The target was a DUF1801 domain-containing protein from an unclassified Anderseniella, and the sequence used may be just one domain of it. Its binding site was mostly helical, with neighbouring loops, and mixed hydrophobic side chains with polar and charged ones.

Target sequence: MKLQAISNQAFRDRKVRQVFDSFDEPVRERLLQLREMILDEAARNPEIGELQETLKWGQPSYLPVKPRIGTTIRLDRHSTDAGKIGFYFNCNSSLADDYQQFYPGVFEYEGRRAILIGVDGPVPEQALRHCIALALTYHLNKKR

The starting binder was a nanobody of 112 residues: EVQLVESGGGLVQAGGSLRLSCVASGISLSSKILAWYRQPPGNERDWVATIYRSSNYYADSVKGRFTVSRDNAKNTLYLQMNSLEPEDTATYYCWDALSQIWGQGTLVTVSS

Predicted starting complex, target first:
């Protein structure tokens, strides 16, 4: 993606693009960064396959098109903390436990449903990319 | 029973290299989520690197210097450590996520 000199991968759903465009900076830039990570992880992992990018509850949402592969990731600003955005995942899954087990002390959480990420400063990108992969292959791991 | 045994640690000067091995028994590594952790003296255990499916992930402090790999025929996980720095001094552990089994660790000391 960087080789194309375009900062964002193309949107296929105009409503999703409009939601990203509605965020103020620096929230928009950080959410687009996370979007790029999600799309990159799916592209380099053939087990994930094609992602569906759509809106759920007004939030950009990501799920493998093929059934029973993974579970949904959602991105949004934080509802009450302007300095943070949310990487939202299925609270009924084991992901919150899995993330804390792999990466103790690395991420800030909101309950069992979100990793909170600051709008500024560094992101533990490689750990977060693994968390993305875990969500998008969730059902593949449970089959084992 | 599942066992993970690390080896390859030792004393090395800054700028040097070491290759750590983690041999597994009682499980097949080809189907597991495997990671390297390290515990510096007097500190908590820190994540170093993870192999997950077709992808490798690294802590920012080691990215570009360390490489994780595996040899499924030998049931062995590797950590190649290059450009070692004194802050890399730690006991290194391999870990299997599904069994939650840790190895015994191998000590790496990097002198300045």
């Amino acid at each position: 993606m960087k080789l194309q000199a375009i900062s964002n991968q193309a949107f296929r759903d105009r409503k999703v693009r409009q939601v990203f465009d509605s965020f103020d900076e620096p929230v928009r830039e950080r959410l687009l960064q996370l979007r790029e990570m999600i799309l990159d992880e799916a592209a380099r992992n053939p087990e994930i396959g094609e992602l569906q990018e759509t809106l759920k509850w007004g939030q950009p949402s990501y799920l493998p098109v093929k059934p029973r592969i993974g579970t949904t990731i959602r991105l949004d600003r934080h509802s009450t903390d302007a300095g943070k955005i949310g990487f939202y995942f299925n609270c009924n899954s084991s992901l919150a436990d899995d993330y804390q087990q792999f990466y103790p002390g690395v991420f800030e959480y909101e309950g069992r449903r979100a990793i909170l990420i600051g709008v500024d400063g560094p992101v533990p990108e490689q750990a977060l990319r693994h968390c993305i992969a875990l969500a998008l292959t969730y059902h593949l791991n449970k089959k084992r | 029973e599942v066992q993970l045994v690390e080896s390859g640690g030792g004393l090395v000067q800054a700028g040097g290299s070491l290759r750590l091995s983690c041999v597994a028994s009682g499980i097949s590594l080809s189907s597991k989520i495997l990671a390297w952790y390290r515990q510096p003296p007097g500190n908590e255990r820190d994540w170093v690197a993870t192999i997950y499916r077709s992808s490798n992930y690294y802590a920012d402090s080691v990215k570009g210097r360390f490489t994780v790999s595996r040899d499924n025929a030998k049931n062995t996980l590797y950590l190649q450590m290059n450009s070692l720095e004194p802050e890399d001094t730690a006991t290194y552990y391999c870990w299997d996520a599904l069994s939650q089994i840790w190895g015994q660790g191998t000590l790496v000391t990097v002198s300045s």

Every structure and binding effect described here was computed, and none was measured. Residues were numbered sequentially along each chain, without an antibody numbering scheme. Each candidate carried mutations in the binder and was compared with the parent, the best design up to that point.

## Candidate 1: Positions 30 and 33

Ser30Asp and Ile33Leu, both in CDR1, were together predicted to impair binding. In the parent, Ser30 only grazed the target's Arg144, while Ile33 rested on its Phe102. An aspartate might have paired with that arginine, and leucine was as hydrophobic as isoleucine, yet the complex could not be modelled confidently. Neither mutation could be blamed alone.

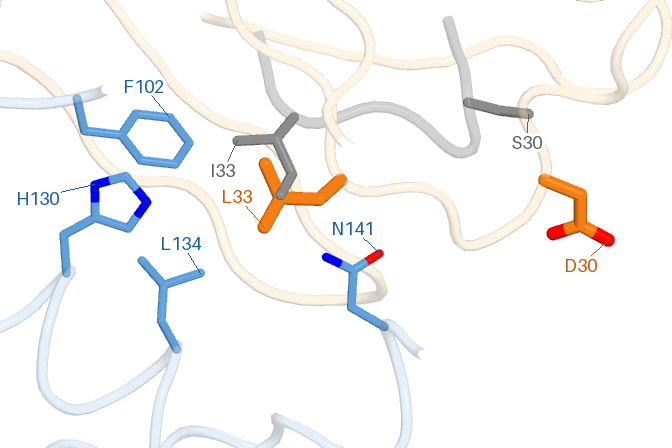
Ser30Asp and Ile33Leu near the target's Phe102, His130, Leu134 and Asn141, with old side chains in gray, new ones in orange and target residues in blue. The close-ups each come from a single predicted structure, whose polar contacts are dashed; the text follows the consensus of the predictions, so the two can differ.

## Candidate 2: Positions 31 and 52

Ser31Gly with Tyr52Ser ranked far worse. The backbone of Ser31 had hydrogen-bonded to the target's Arg144. Tyr52, in CDR2, had lain against the target's His130, Ala133, Leu134 and Asn141, with hydrogen bonds to Thr137 and Asn141. No reliable pose emerged. Serine was probably too short to cover that patch, although the glycine may also have contributed.

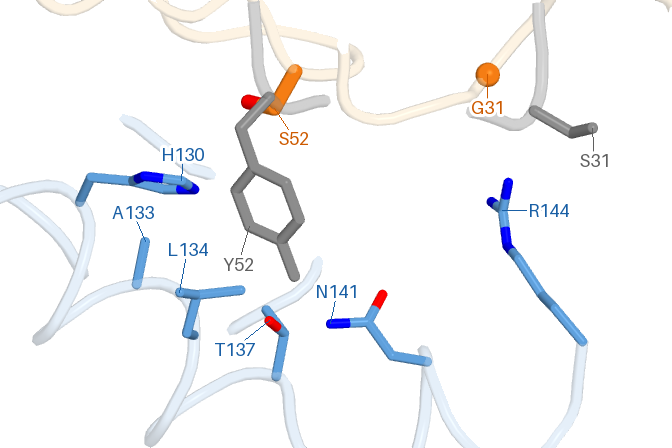
Ser31Gly and Tyr52Ser overlaid on the parent's pose, with the target's His130, Leu134, Thr137, Asn141 and Arg144.

## Candidate 3: Position 52

Tyr52Pro on its own was much less likely to bind, by the model, and its placement was uncertain. Proline had little reach toward the target's Ala133 and Leu134, and it also constrained the backbone. This suggested that the position needed a longer side chain.

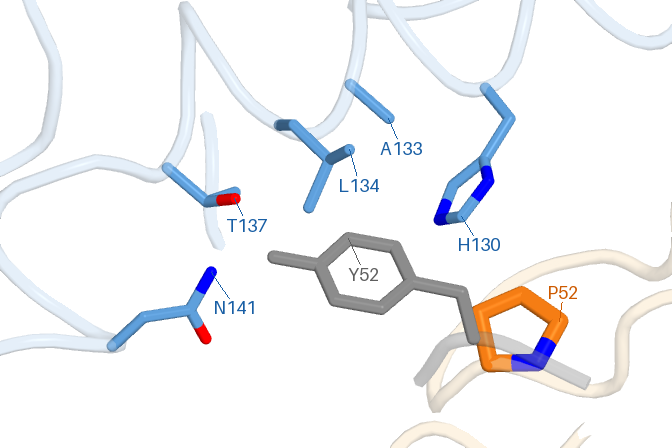
Tyr52Pro overlaid on the parent's pose, with the target's His130, Ala133, Leu134, Thr137 and Asn141.

## Candidate 4: Position 50

Thr50Phe was expected to reduce affinity sharply. The small threonine in CDR2 had sat against the target's His130, and with phenylalanine there was no dependable model of the complex. The likely explanation was too little room for a ring.

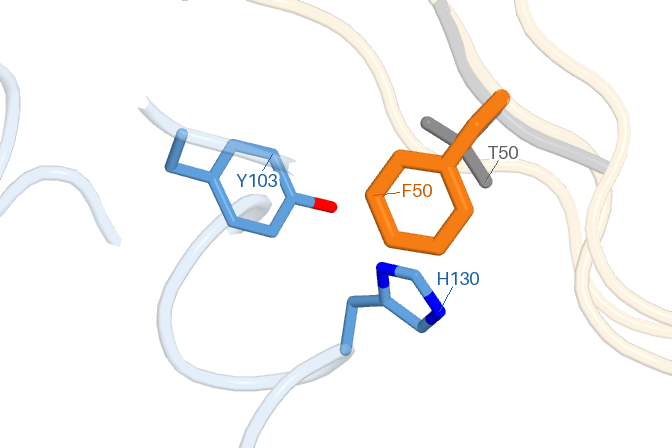
Thr50Phe overlaid on the parent's pose, with the target's Tyr103 and His130.

## Candidate 5: Position 56

Asn56Ser, in CDR2, was inferior by the score and left the pose in doubt. The asparagine had only brushed the target's Arg44 and Gln126, so its contacts did not explain the loss.

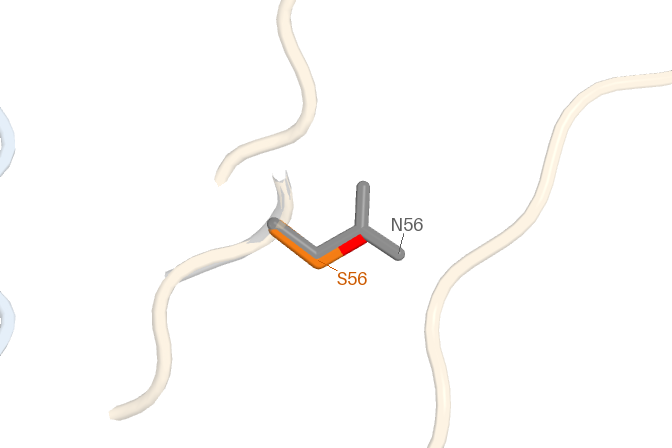
Asn56Ser overlaid on the parent's pose, with no target residue close enough to be drawn.

## Candidate 6: Position 53

Arg53Gly ranked worse. This CDR2 arginine had formed a salt bridge with the target's Glu47, leaned on Leu140 and hydrogen-bonded to Asn141, though it also sat near the like-charged Arg144. Glycine gave no trustworthy pose. Losing the favourable contacts apparently outweighed any relief from repulsion.

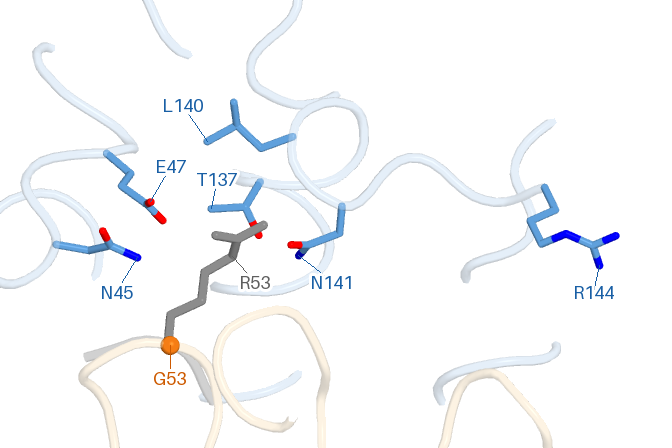
Arg53Gly with the target's Glu47, Leu140, Asn141 and Arg144.

## Candidate 7: Position 55

Ser55Gly was predicted to impair binding severely, and the binder could not be placed with confidence. Ser55 had made only glancing contact with the target's Arg44, too little to account for this. Glycine may instead have loosened the CDR2 turn.

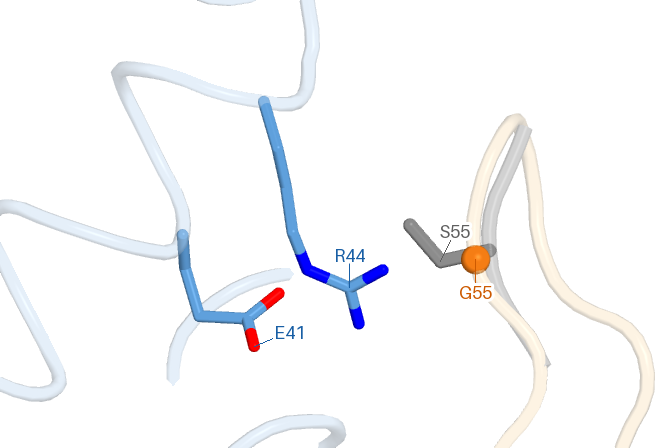
Ser55Gly overlaid on the parent's pose, with the target's Glu41 and Arg44.

## Candidate 8: Positions 57 and 95

Tyr57Asn with Trp95Arg was less likely to bind, by the model. Tyr57, in CDR2, had hydrogen-bonded to the target's Glu41 and lain along Arg129 and His130. Trp95, in CDR3, had covered the target's Gln101 and Phe102. Replacing both aromatics with polar side chains plausibly cost packing in two places, but the pose was unresolved and their shares could not be separated.

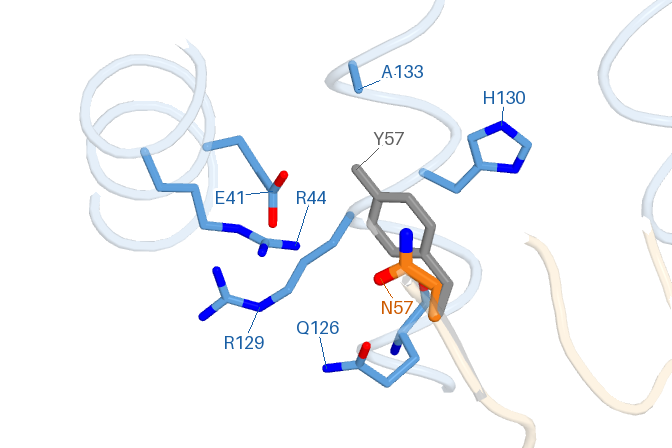
Tyr57Asn overlaid on the parent's pose, with the target's Glu41, Arg44, Arg129 and His130.

## Candidate 9: Position 54

Ser54Asp was far inferior by the score, with no convincing pose. This CDR2 serine had skimmed the target's Arg44, Asn45 and Pro46. A negative charge near an arginine might have seemed attractive, but the spot may have suited only a small, neutral side chain.

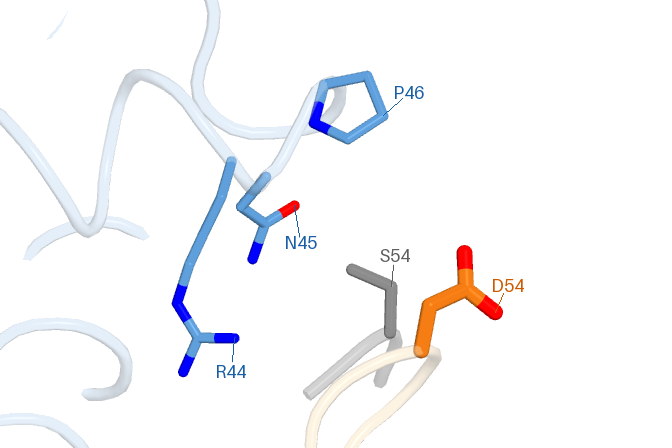
Ser54Asp overlaid on the parent's pose, with the target's Arg44, Asn45 and Pro46.

## Candidate 10: Position 54

Ser54Leu was expected to reduce affinity, and the binding arrangement was again uncertain. An acidic and a hydrophobic replacement had now both fared worse than serine. Their extra size beside the target's Asn45 and Pro46 was one possible shared cause.

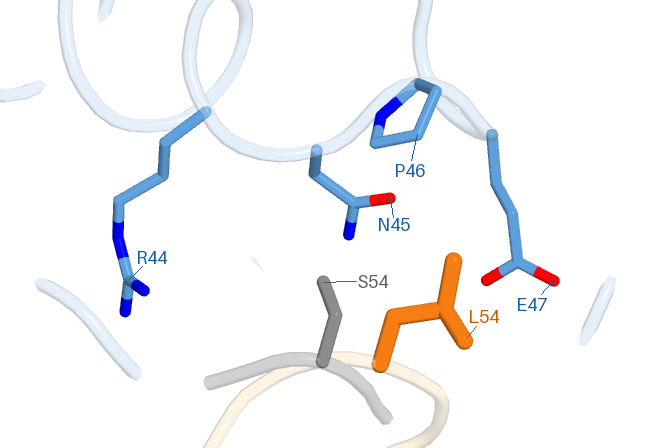
Ser54Leu with the target's Arg44, Asn45, Pro46 and Glu47.

## Candidate 11: Position 31

Ser31Phe ranked worse and yielded no reliable complex. Serine's hydrogen bond to the target's Arg144 had come from the backbone, which phenylalanine could in principle have supplied too. The contacts therefore left this result unexplained.

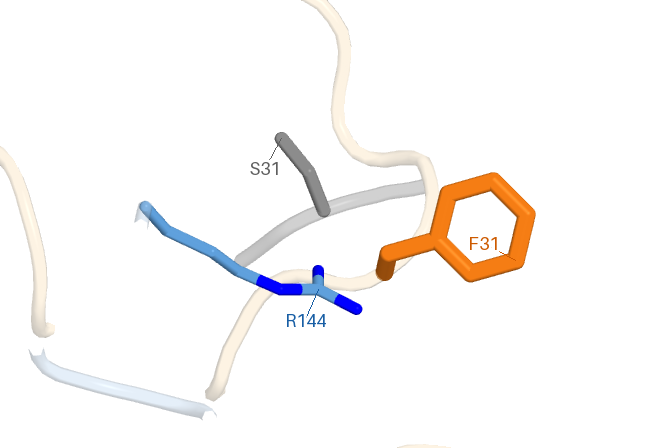
Ser31Phe overlaid on the parent's pose, with the target's Arg144.

## Candidate 12: Position 55

Ser55Tyr was much less likely to bind, by the model, and no pose could be trusted. Both shrinking and enlarging this serine had been costly, despite its faint contact with the target's Arg44. That pointed, tentatively, to a role in shaping CDR2.

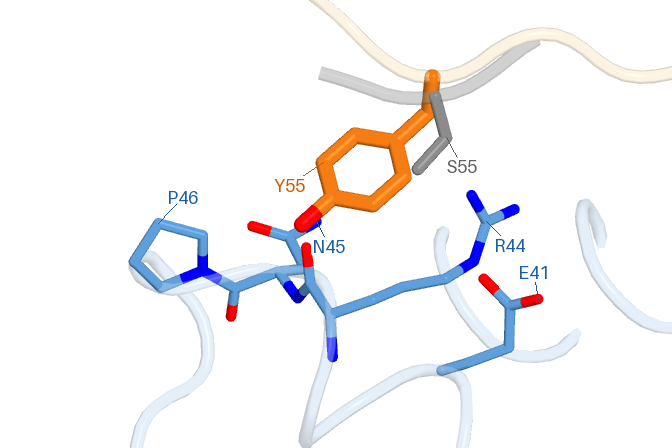
Ser55Tyr overlaid on the parent's pose, with the target's Glu41, Arg44, Asn45 and Pro46.

## Candidate 13: Positions 52 and 100

Tyr52Met with Gln100Lys was predicted to improve binding. Methionine gave up the tyrosine's hydrogen bonds but still packed against the target's Ala133 and Leu134. Unlike serine or proline, it offered a long hydrophobic chain, which may have been what this patch required.

In CDR3, Gln100 had scarcely reached the target's Gln101, whereas Lys100 lay against it and formed a hydrogen bond. The binder's Ser54 also gained contact with the target's Pro46 and Glu47, and Tyr57 with Ala133. Neither mutation could take sole credit, and both went forward in the new parent.

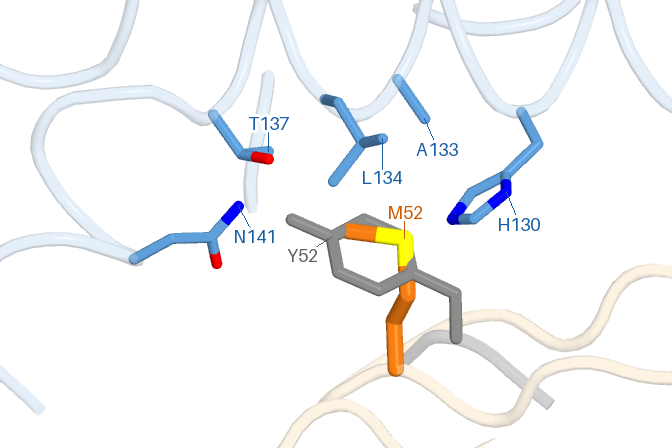
Tyr52Met with the target's His130, Ala133, Leu134, Thr137 and Asn141.

## Candidate 14: Position 33

Ile33Gly was expected to enhance affinity greatly. Isoleucine had pressed on the target's Phe102 and Asn141, while glycine kept just a trace of contact with Phe102. The gains came from its neighbours. The binder's Lys32 formed a salt bridge with the target's Asp98 and packed against Asn141, and the binder's Ala35 met Phe102, although Tyr57 lost touch with Ala133.

Removing the side chain probably gave CDR1 the room or flexibility to settle closer. Here, then, a residue's own contacts were a poor guide to its worth. Gly33 joined the parent.

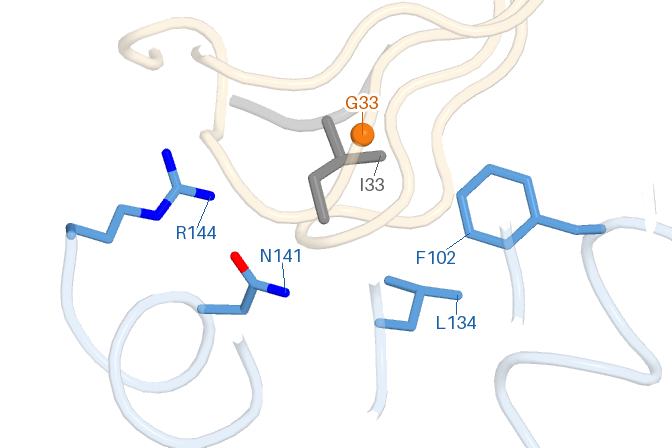
Ile33Gly with the target's Phe102, Leu134, Asn141 and Arg144.

## Candidate 15: Positions 31 and 57

Ser31His with Tyr57Arg was far inferior by the score and could not be positioned reliably. Ser31 by now only skirted the target's Leu140, Asn141 and Lys143, but Tyr57 still hydrogen-bonded to Glu41 and packed against Glu41, Arg129 and His130. Arginine removed that ring and may have brought positive charge near the target's Arg129, though this pair alone could not establish the cause.

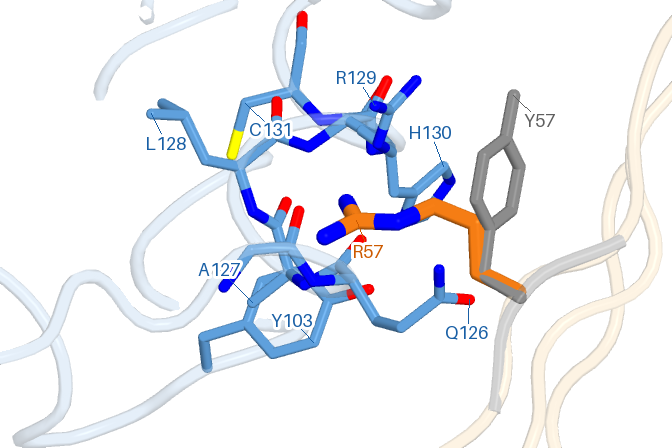
Tyr57Arg overlaid on the parent's pose, with the target's Gln126, Ala127, Arg129 and His130.

## Candidate 16: Positions 31 and 55

Ser31Pro with Ser55Gly ranked worse. Proline packed against the target's Arg144, and glycine stayed marginally in touch with Arg44. The binder gained hydrogen bonds from Ser54 to the target's Asn45 and from Tyr57 to Arg44, and its Trp47 reached Ala127. However, Arg53 lost its packing on the target's Glu47, and Tyr57 its packing on Glu41. The earlier Ser55Gly result made the glycine a suspect, without clearing the proline.

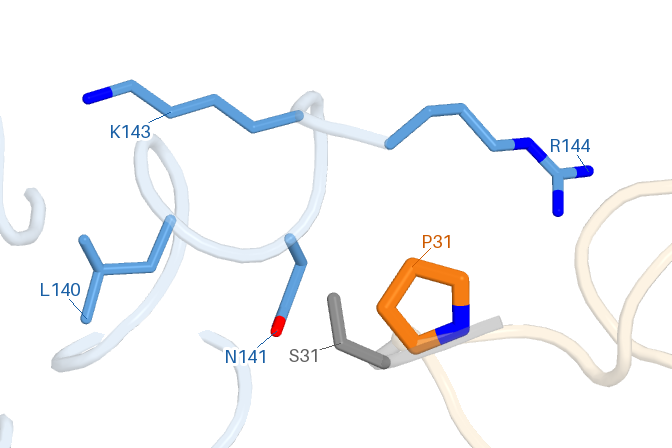
Ser31Pro with the target's Leu140, Asn141, Lys143 and Arg144.

## Candidate 17: Position 50

Thr50Val was superior by the score. Threonine had contacted only the target's His130, while valine reached Phe102 as well. The binder's Trp47 gained the target's Ala127, and Ala35 lost Phe102. Swapping a hydroxyl for a methyl probably suited these aromatic surroundings without the bulk of phenylalanine. Val50 was carried forward.

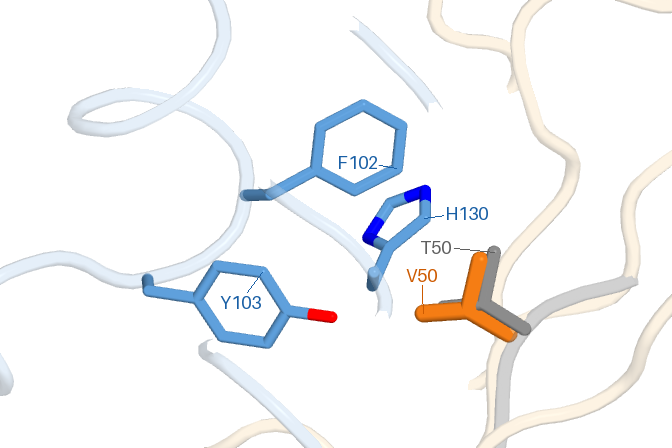
Thr50Val with the target's Phe102, Tyr103 and His130.

## Candidate 18: Position 31

Ser31His alone was predicted to leave binding about the same, so the parent stayed. Serine had grazed the target's Asn141, and histidine merely grazed Asn141 and Arg144. This tolerance suggested that Tyr57Arg had driven the loss in candidate 15, although the parents differed at position 50.

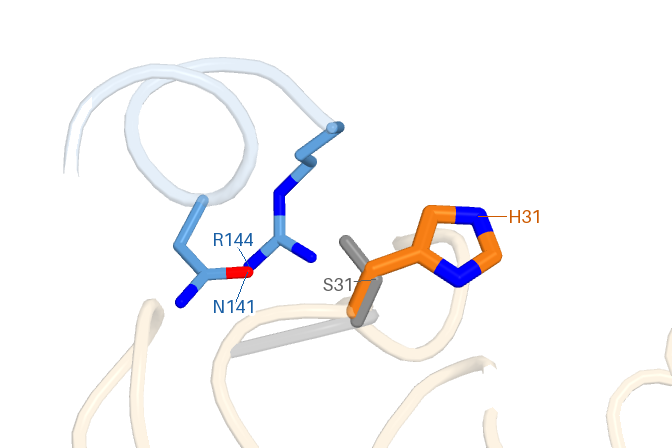
Ser31His with the target's Asn141 and Arg144.

## The resulting design

The best design overall was candidate 17, carrying Ile33Gly, Thr50Val, Tyr52Met and Gln100Lys. It ranked far better than the start, and its interface was modelled with confidence.

Final sequence: EVQLVESGGGLVQAGGSLRLSCVASGISLSSKGLAWYRQPPGNERDWVAVIMRSSNYYADSVKGRFTVSRDNAKNTLYLQMNSLEPEDTATYYCWDALSKIWGQGTLVTVSS

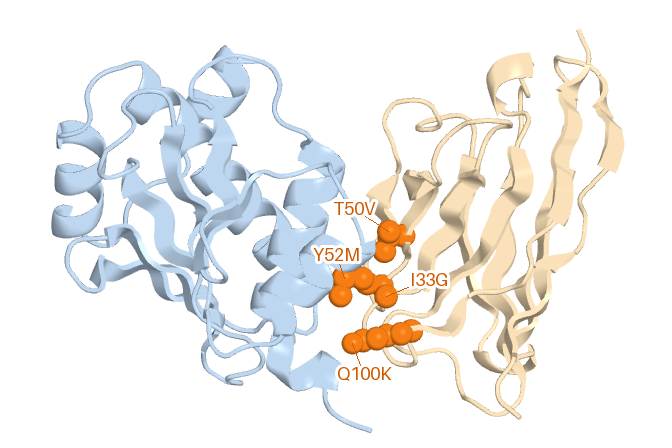
The whole final complex, with the target in pale blue, the binder in pale orange and side chains that differ from the start as orange spheres.

## What this target asked of a binder

The predictions favoured hydrophobic cover for the target's Phe102 and His130. The binder's Tyr37, Trp95 and Ala97 gathered around Phe102, with Tyr37 also hydrogen-bonding to its backbone. Position 50 touched both rings and did best with a compact, nonpolar valine. Position 52 suited a long side chain, with methionine finally lying on His130 and Leu134. The framework's Trp47 covered the target's Tyr103, Gln126 and Ala127.

Around that core, the models favoured positive binder residues facing the target's acids, Lys32 at Asp98 and Arg53 at Glu47. Tyr57 supplied both a hydrogen bond to the target's Glu41 and a ring against Arg129 and His130, while Lys100 lay on Gln101. Glycine at binder position 33 gave the largest predicted gain, apparently by letting Lys32 engage.

The predictions argued against a bulky ring at binder position 50, short side chains at 52, stripping away Arg53 and, less certainly, replacing Tyr57. They also favoured keeping Ser54, Ser55 and Asn56, where light contact with the target did not mean freedom to mutate.